# Designing an antibody Fv against a DUF2314 domain-containing protein

The target is a DUF2314 domain-containing protein from Reichenbachiellaceae, possibly a single domain of it.

Target sequence: MPKFLRLYNMYSSDSTWTFYVKYGFENSETTEHMWVNLLQTEPSFLGILDNIPQVVTHVSYLDTIEFSSNAVEDFIVYHGDTLIMGDYLTVAHELLNN

Starting Fv, numbered sequentially along each chain: VH: QVQLVQSGAEVKKPGSSVKVSCKASGGSFSRSATIWVRQAPGQGLEWMGRIALIFDDTNYAQKFQGRVTITADKSTTTAYMELSSLRSEDTAVYYCARSLGGLYSVLAADWGQGTLVTVSS VL: DIQMTQSPSTLSASVGDRVTITCRASQSINKNLAWYQQKPGKAPKLLIYKTSTLQSGVPSRFSGSGSGTEFTLTISSLQPDDFATYYCQQYSSYPPTFGQGTKLEIK

In silico complex, binder last:
Amino acid sequence: MPKFLRLYNMYSSDSTWTFYVKYGFENSETTEHMWVNLLQTEPSFLGILDNIPQVVTHVSYLDTIEFSSNAVEDFIVYHGDTLIMGDYLTVAHELLNN
Amino acid sequence: QVQLVQSGAEVKKPGSSVKVSCKASGGSFSRSATIWVRQAPGQGLEWMGRIALIFDDTNYAQKFQGRVTITADKSTTTAYMELSSLRSEDTAVYYCARSLGGLYSVLAADWGQGTLVTVSS
Amino acid sequence: DIQMTQSPSTLSASVGDRVTITCRASQSINKNLAWYQQKPGKAPKLLIYKTSTLQSGVPSRFSGSGSGTEFTLTISSLQPDDFATYYCQQYSSYPPTFGQGTKLEIK
């Protein structure tokens, strides 16, 4: 989280940088983890849902979602096409396969 | 800006396979999705599937599950769609498309020129 | 799969007319609907997504409305360039299915 927020605060106004967070969307029975394209962190996290839900029904692809940083469990940061920060397994696969 | 160039037309026999390529230039390849849509002659559009390149995450329409394989090569910025066990009703123009923003988009914003695949005996 | 049904299948109209094309979903798709335009021999072009949001470069004479199961595409003053086939597409669930198309013919 702290490294992600430093990058966001540094580069969020630069459109060549792209920020995603993985957020757990809950219904009465389960949690569906989906990616959100982050638009702001203050006063609360605001972003655009980047997945089609397969379980939950209260949100839709491309919805603007307001949420708490407490429920964020993972991050992706791109600069252009370059993965800067993300799932370590994904980064390792890219390095090994490229 | 985004340009998608597909491989050329193909004539195939029933029971064979076809692999169509889609070379992308411009825009972001790695943080996008490539979508495949087909159109039989005189017919409407049919969504086949997509690959979200961030995790090589695929989703196929159930109709094509088990016959379609969508892949991508990030080093050549090329996506591929392979359809096996071809039948005459698979005769169609096959389009690739680049998603409307985002990692997992299913909305086709930029389209390739299409590839005619003819399946005949 | 969610079925999308368009009406009419073919529409004849004159330049300057206001035309409306309807798309119905077999179950609620909220506002998760897109419209595409396709001219003969060309790839489709995205016009509208999220029911009413115009894609960049799309003329303002195009508009979309609806929610739930019933949606419309409206062209407020038909131009010669609008002669084409129009498709709706739902993206509420996988697979994001298309309607069968509406061919708009100019008289």

All structures and binding outcomes here are computed predictions, and none is an experimental measurement.

## Round 1: arginine in place of heavy Ser28, aspartate in place of light Asn30, threonine in place of light Tyr49

Predicted binding is about the same as for the starting design, which remains the parent sequence. Heavy Ser28, in CDR-H1, hydrogen-bonds to target Asp81, whereas arginine hardly reaches it despite the complementary charge. In the light framework, the shorter threonine gives up Tyr49's packing against target Leu62. Light position 30 only grazes the target with either side chain. A new hydrogen bond from the heavy Arg31 backbone to Asp81 may offset the losses.

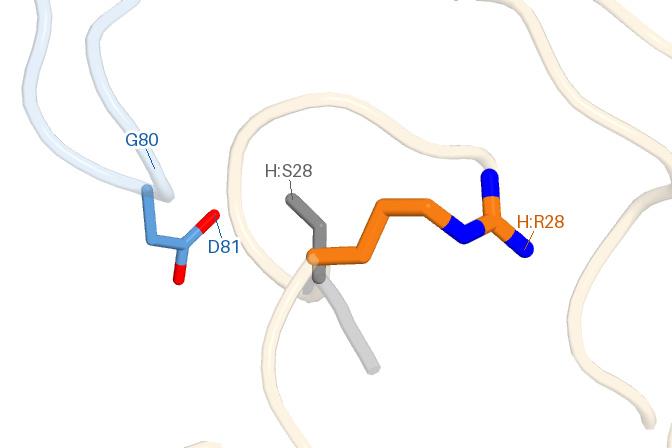
Arginine in place of heavy Ser28 near target Gly80 and Asp81, with the old side chain gray, the new one orange and target residues blue. Each close-up shows one of several predicted models, with close polar atoms joined by dashes; a bond that most other predictions lack is treated as absent in the text.

## Round 2: threonine in place of heavy Arg31

This design is expected to be a stronger binder and becomes the parent sequence. Arg31, in CDR-H1, lies against target Tyr78 and hydrogen-bonds to the backbone of target Gly80. Threonine drops that bond but packs against both Tyr78 and target Thr18.

The pose shifts, bringing heavy Ser30 onto Tyr78 and heavy Ile54 and Phe55 onto target Tyr20, while heavy Leu103 and Tyr104 lose contacts. The compact side chain may let the heavy chain settle better against these strands.

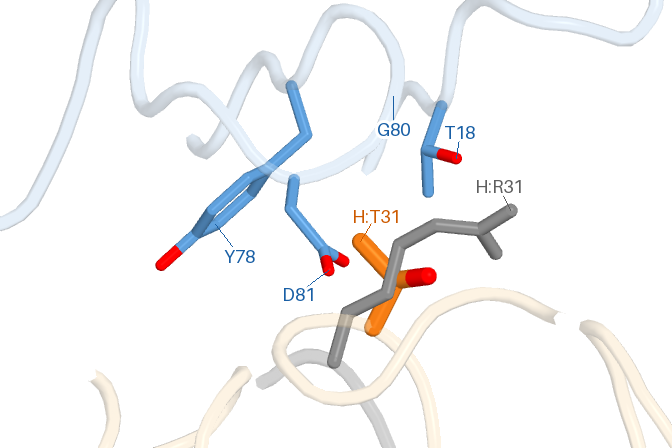
Threonine in place of heavy Arg31, with target Thr18, Tyr78, Gly80 and Asp81.

## Round 3: leucine in place of heavy Phe55, threonine in place of heavy Tyr104, tyrosine in place of light Ser93

Predicted affinity is much lower, so the parent sequence stands. Heavy Phe55, in CDR-H2, spans target Tyr20, Trp35 and Asp50, but leucine keeps only Trp35. In CDR-H3, threonine trades Tyr104's packing on target Leu62 for hydrogen bonds to the backbone of target Asp50 and Asn51. Light position 93 stays peripheral, and the pose moves. Removing two broad aromatic surfaces is a plausible cause, though no mutation is tested alone.

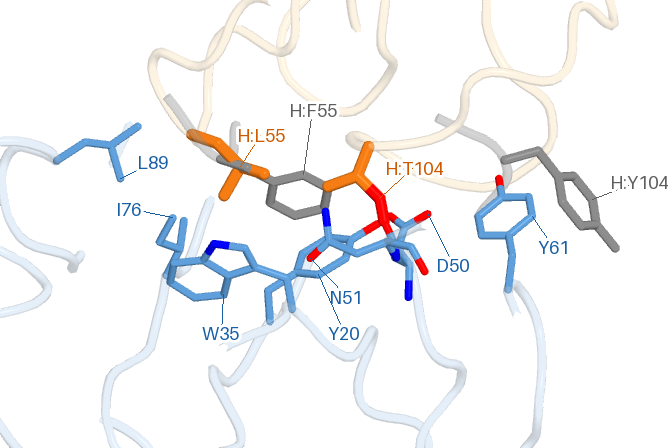
Leucine in place of heavy Phe55 and threonine in place of heavy Tyr104, with target Tyr20, Trp35, Asp50 and Asn51.

## Round 4: histidine in place of light Tyr94

The mutation is predicted to be damaging and is dropped. Tyr94, in CDR-L3, rests on target Ile52 and Gln54, while histidine holds only Gln54. Light Pro96 picks up Ile52, but heavy Thr31 loses target Thr18 and light Lys50 stops packing on target Leu62. The smaller, more polar ring probably covers this loop less well.

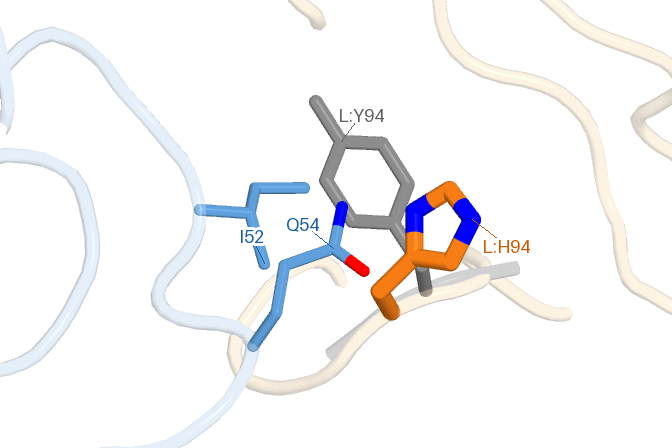
Histidine in place of light Tyr94, with target Ile52 and Gln54.

## Round 5: threonine in place of heavy Ser28, glutamate in place of heavy Gly101, glutamine in place of light Tyr91

This design is predicted to bind far more tightly, and all three mutations enter the parent sequence. Heavy Gly101, in CDR-H3, has no stable contact, whereas glutamate packs against target Thr18 and hydrogen-bonds to target Tyr20. A carboxylate is a good acceptor for a tyrosine hydroxyl. Heavy Thr28 rests on target Gly80, which serine only brushed. Light Gln91, in CDR-L3, keeps the tyrosine's contact with target Tyr61 but releases Leu62.

The pose shifts too, and heavy Leu103 now lies on target Tyr20 and Trp35 as heavy Ile54 and Phe55 leave Tyr20. The credit belongs to the combination.

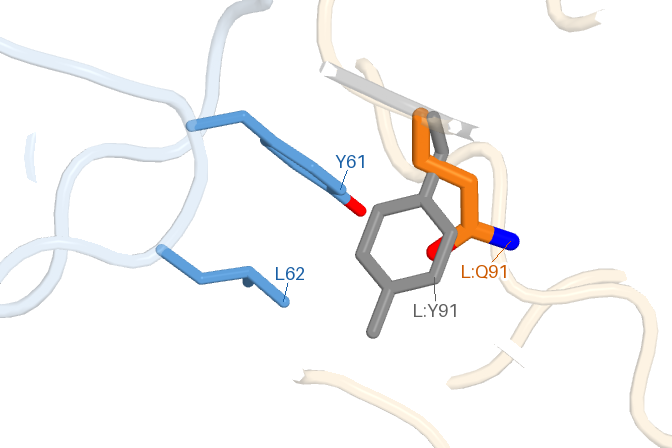
Glutamine in place of light Tyr91, with target Tyr61 and Leu62.

## Round 6: phenylalanine in place of light Tyr94

Predicted binding is weaker, and tyrosine stays. Phenylalanine packs against target Ile52 and Gln54 just as tyrosine does, and the only contact lost is between heavy Leu107 and target Leu62. The local contacts do not explain the result. Taken with the histidine variant, it suggests that both tyrosine's large ring and its hydroxyl matter.

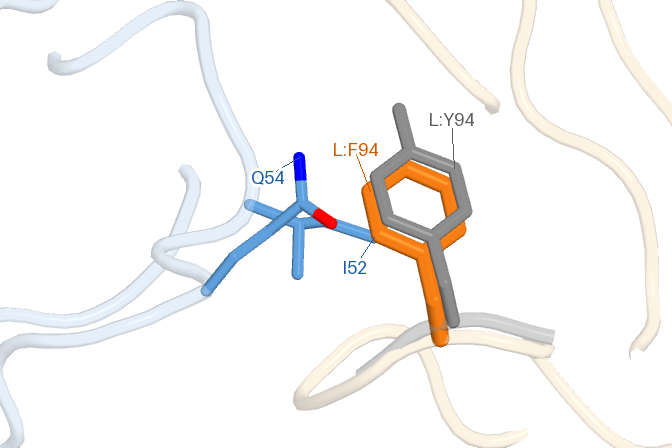
Phenylalanine in place of light Tyr94, with target Ile52 and Gln54.

## Round 7: valine in place of heavy Leu103

The variant is expected to be a weaker binder and is set aside. Valine preserves the hydrogen bond from this CDR-H3 backbone to target Asp50, but loses leucine's packing on target Tyr20 and Trp35. Heavy Glu101 also lets go of target Thr18 and Tyr20, and new contacts elsewhere, including heavy Phe55 on Tyr20, do not compensate. One carbon shorter, valine seems unable to reach the aromatic patch.

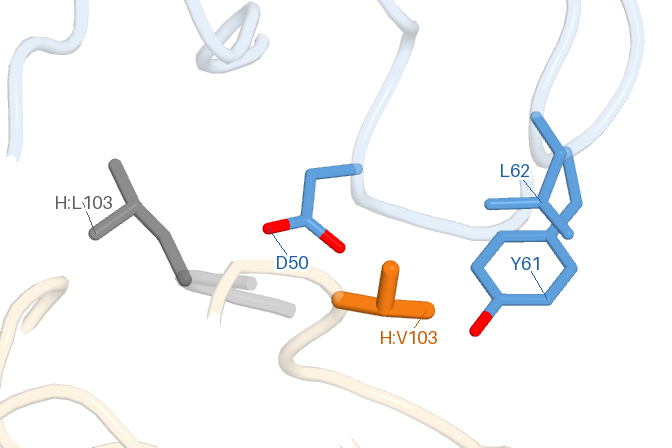
Valine in place of heavy Leu103, with the old binder laid onto the new pose and target Asp50, Tyr61 and Leu62 shown.

## Round 8: arginine in place of heavy Thr31, phenylalanine in place of heavy Ile54, isoleucine in place of heavy Leu107

Predicted affinity is essentially unchanged, and the parent sequence is kept. In CDR-H2, Phe54 extends isoleucine's packing on target Ile76 and Tyr78 to Leu83 and Thr90. Arg31 recovers its bond to the target Gly80 backbone. However, Ile107 in CDR-H3 only skims target Tyr61 and Leu62, where leucine packed, and heavy residues 28 to 30 lose some of their contacts. Gains and losses may cancel.

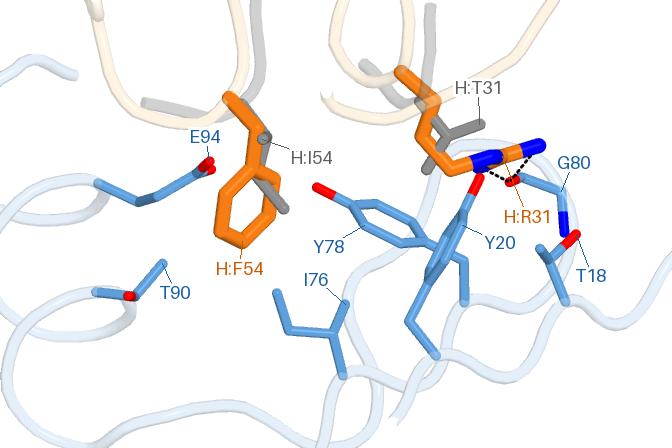
Phenylalanine in place of heavy Ile54 and arginine in place of heavy Thr31, with target Ile76, Tyr78, Gly80 and Thr90.

## Round 9: histidine in place of heavy Ile54, isoleucine in place of heavy Leu107, tyrosine in place of light Ser92

Together these mutations are predicted to be advantageous, giving a new parent sequence. Heavy His54 retains isoleucine's packing on target Ile76 and Tyr78, adds Leu83, and hydrogen-bonds to Tyr78. Its ring offers both a flat face and polar nitrogens, which suits a tyrosine partner. Light Tyr92, in CDR-L3, reaches target Ser60, whereas serine made little contact. Heavy Ile107 holds target Tyr61 but not Leu62. This round cannot separate their contributions.

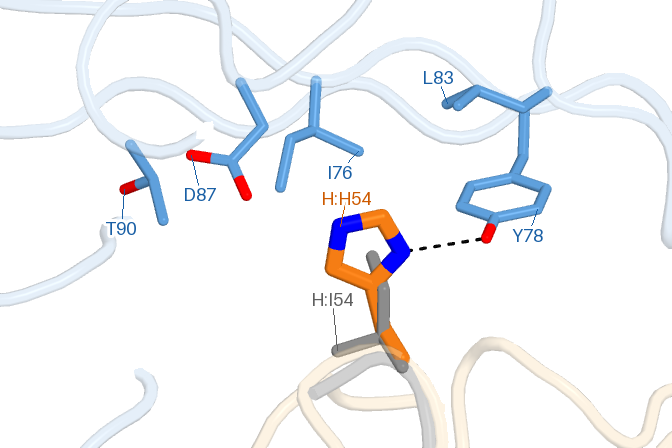
Histidine in place of heavy Ile54, with target Ile76, Tyr78 and Leu83.

## Round 10: arginine in place of heavy Thr31, glycine in place of heavy Glu101, serine in place of light Tyr92

The design is predicted to bind more weakly, so these returns to the starting residues are discarded. Glycine gives up heavy Glu101's contacts with target Thr18 and Tyr20, and serine gives up light Tyr92's contact with target Ser60. Heavy Arg31 keeps target Tyr78 and adds Thr18 and the Gly80 backbone, apparently without making up the difference. The result supports the three parent residues as a group.

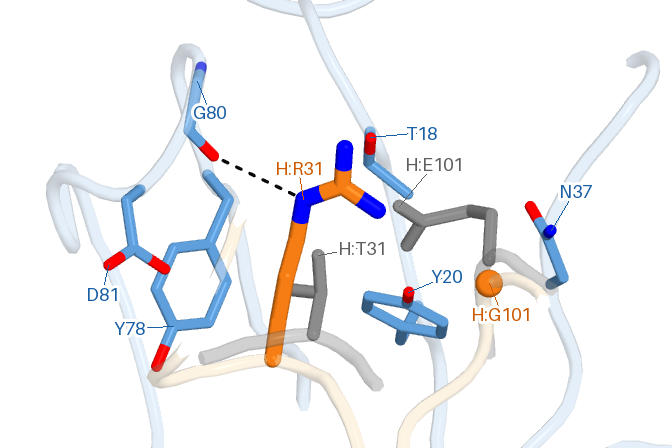
Arginine in place of heavy Thr31 and glycine in place of heavy Glu101, with target Thr18, Tyr20, Tyr78 and Gly80.

## Round 11: tyrosine in place of heavy Val106

Predicted affinity is lower, and valine is retained. Val106, in CDR-H3, packs against target Ile52 and Tyr61, and its backbone hydrogen-bonds to Tyr61. Tyrosine keeps all this, adding packing on target Asn51 and a bond to the Ile52 backbone, so local contacts do not account for the decline. Heavy Phe55 does leave target Ile76, hinting that the extra bulk disturbs the fit elsewhere.

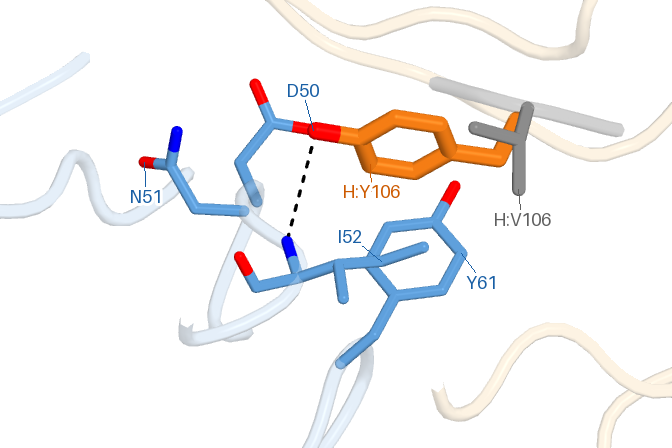
Tyrosine in place of heavy Val106, with target Asn51, Ile52 and Tyr61.

## Round 12: isoleucine in place of heavy Phe29, glutamate in place of heavy Gly102, aspartate in place of light Ser93

This combination is expected to be a much weaker binder and is not carried forward. Heavy position 29 keeps its backbone bond to target Asp81, and light position 93 remains marginal. Heavy Gly102 has little contact, while glutamate packs on target Thr18 and bonds through its backbone to target Tyr20 and Asn37.

The pose changes, however, and heavy His54 loses target Ile76, Leu83 and its bond to Tyr78. A side chain at 102 may push the binder out of position, although shrinking Phe29 could also reshape CDR-H1.

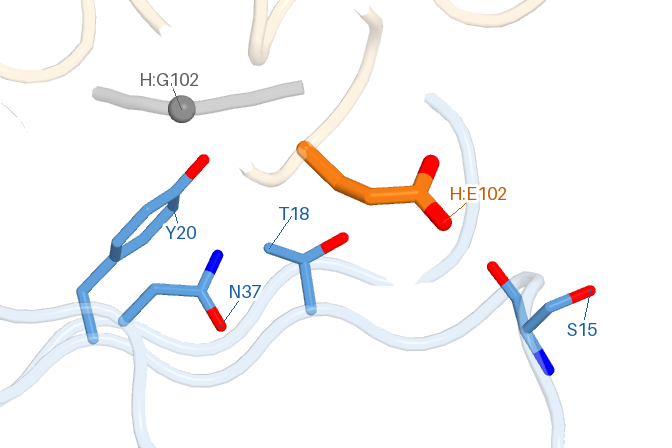
Glutamate in place of heavy Gly102, with the old binder laid onto the new pose and target Thr18, Tyr20 and Asn37 shown.

## Round 13: valine in place of heavy Ser30

The mutation is predicted to be tolerated, without a gain, so serine stays. Both residues pack on target Tyr78 and hydrogen-bond through their backbone to target Asp81. Valine adds packing on Asp81, but nonpolar contact with a charged residue probably offers little.

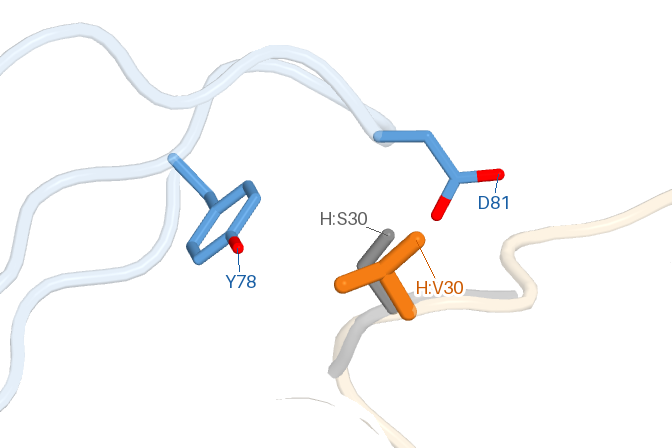
Valine in place of heavy Ser30, with target Tyr78 and Asp81.

## Round 14: leucine in place of heavy Ser105

Predicted binding is weaker, leaving the parent sequence unchanged. Ser105, in CDR-H3, hydrogen-bonds to target Tyr61, whereas leucine can only pack against Tyr61 and target Asp50. Heavy Glu101 also loses its bond to target Tyr20, and heavy Val106 leaves target Ile52. A small polar side chain appears to seat this loop better.

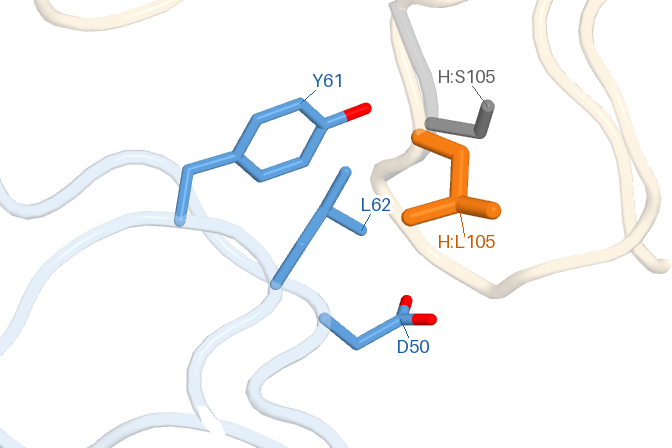
Leucine in place of heavy Ser105, with target Asp50, Tyr61 and Leu62.

## Round 15: aspartate in place of heavy Thr31, tyrosine in place of heavy Leu103, serine in place of light Tyr94

The set is predicted to be severely damaging and is dropped. The model cannot place this binder reliably, so its new contacts are unknown. In the parent sequence, heavy Thr31 packs on target Tyr78, heavy Leu103 on Tyr20 and Trp35, and light Tyr94 on Ile52 and Gln54. Aspartate may be repelled by target Asp81, tyrosine may crowd the aromatic patch, and serine removes a ring, but none can be singled out.

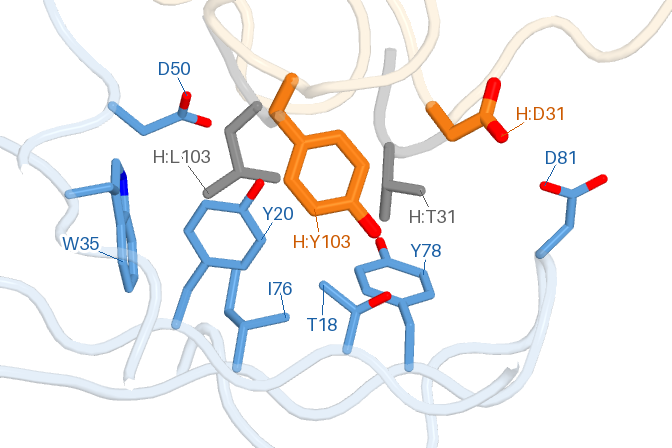
Tyrosine in place of heavy Leu103 and aspartate in place of heavy Thr31, with target Tyr20, Trp35, Tyr78 and Asp81.

## Round 16: leucine in place of heavy Ile107

Predicted affinity stays about level, and isoleucine is kept. Both isomers pack on target Tyr61, and leucine also reaches Leu62. Since they are interchangeable here, the gain in round 9 more likely comes from heavy His54, light Tyr92 or both.

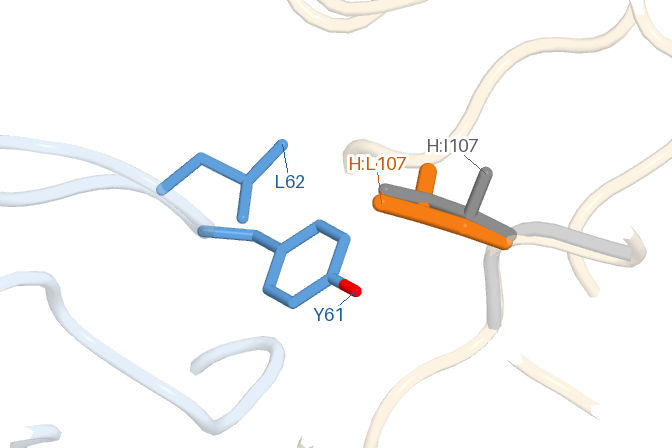
Leucine in place of heavy Ile107, with target Tyr61 and Leu62.

## Round 17: tyrosine in place of heavy Ser30

Predicted binding is again much the same, and the parent sequence stands. Like valine, tyrosine keeps the packing on target Tyr78 and the backbone bond to target Asp81, while adding packing on Asp81. Such different side chains faring alike suggests that this position works mainly through its backbone.

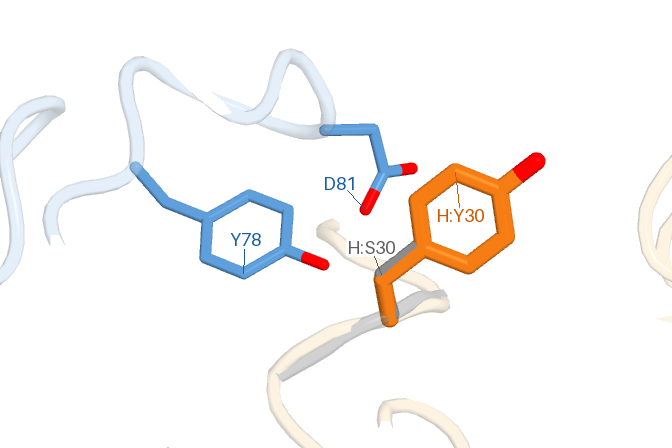
Tyrosine in place of heavy Ser30, with target Tyr78 and Asp81.

## The final design and what the target asks of a binder

The best design is the one from round 9, predicted to bind far more tightly than the start and with a confidently modelled interface. It carries heavy Thr28, Thr31, His54, Glu101 and Ile107, with light Gln91 and Tyr92.

Final sequence: VH: QVQLVQSGAEVKKPGSSVKVSCKASGGTFSTSATIWVRQAPGQGLEWMGRIALHFDDTNYAQKFQGRVTITADKSTTTAYMELSSLRSEDTAVYYCARSLEGLYSVIAADWGQGTLVTVSS VL: DIQMTQSPSTLSASVGDRVTITCRASQSINKNLAWYQQKPGKAPKLLIYKTSTLQSGVPSRFSGSGSGTEFTLTISSLQPDDFATYYCQQQYSYPPTFGQGTKLEIK

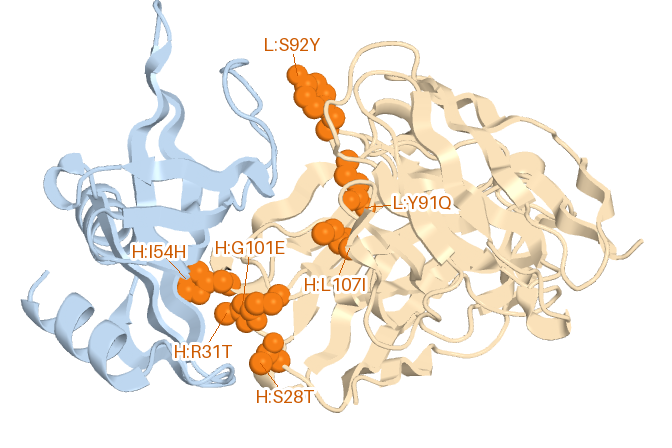
The final complex, with the target pale blue, the binder pale orange and side chains that differ from the start as orange spheres.

On the target's strands, the predictions favor leucine at heavy 103 against Tyr20 and Trp35, and compact threonine at heavy 31 against Tyr78. With less certainty, because they are tested only in combinations, they favor heavy Glu101 bonding to Tyr20, heavy His54 packing and bonding at Tyr78, and heavy Phe55 covering Trp35 and Ile76.

On the target's loops, they favor small, polar heavy Ser105 and compact, hydrophobic heavy Val106 at Tyr61, and specifically tyrosine at light 94 over Ile52 and Gln54. Light Tyr92 at Ser60 has support only as part of a group. Heavy 30 accepts varied side chains while its backbone holds Asp81, and heavy 107 takes leucine or isoleucine.

The predictions argue against shortening heavy Leu103, enlarging heavy Ser105 or Val106, and replacing light Tyr94. Combinations that strip the rings from heavy 55 and 104, or that include glutamate at heavy 102, also fare poorly. Added contacts at one position are a poor guide when the rest of the interface loosens to accommodate them.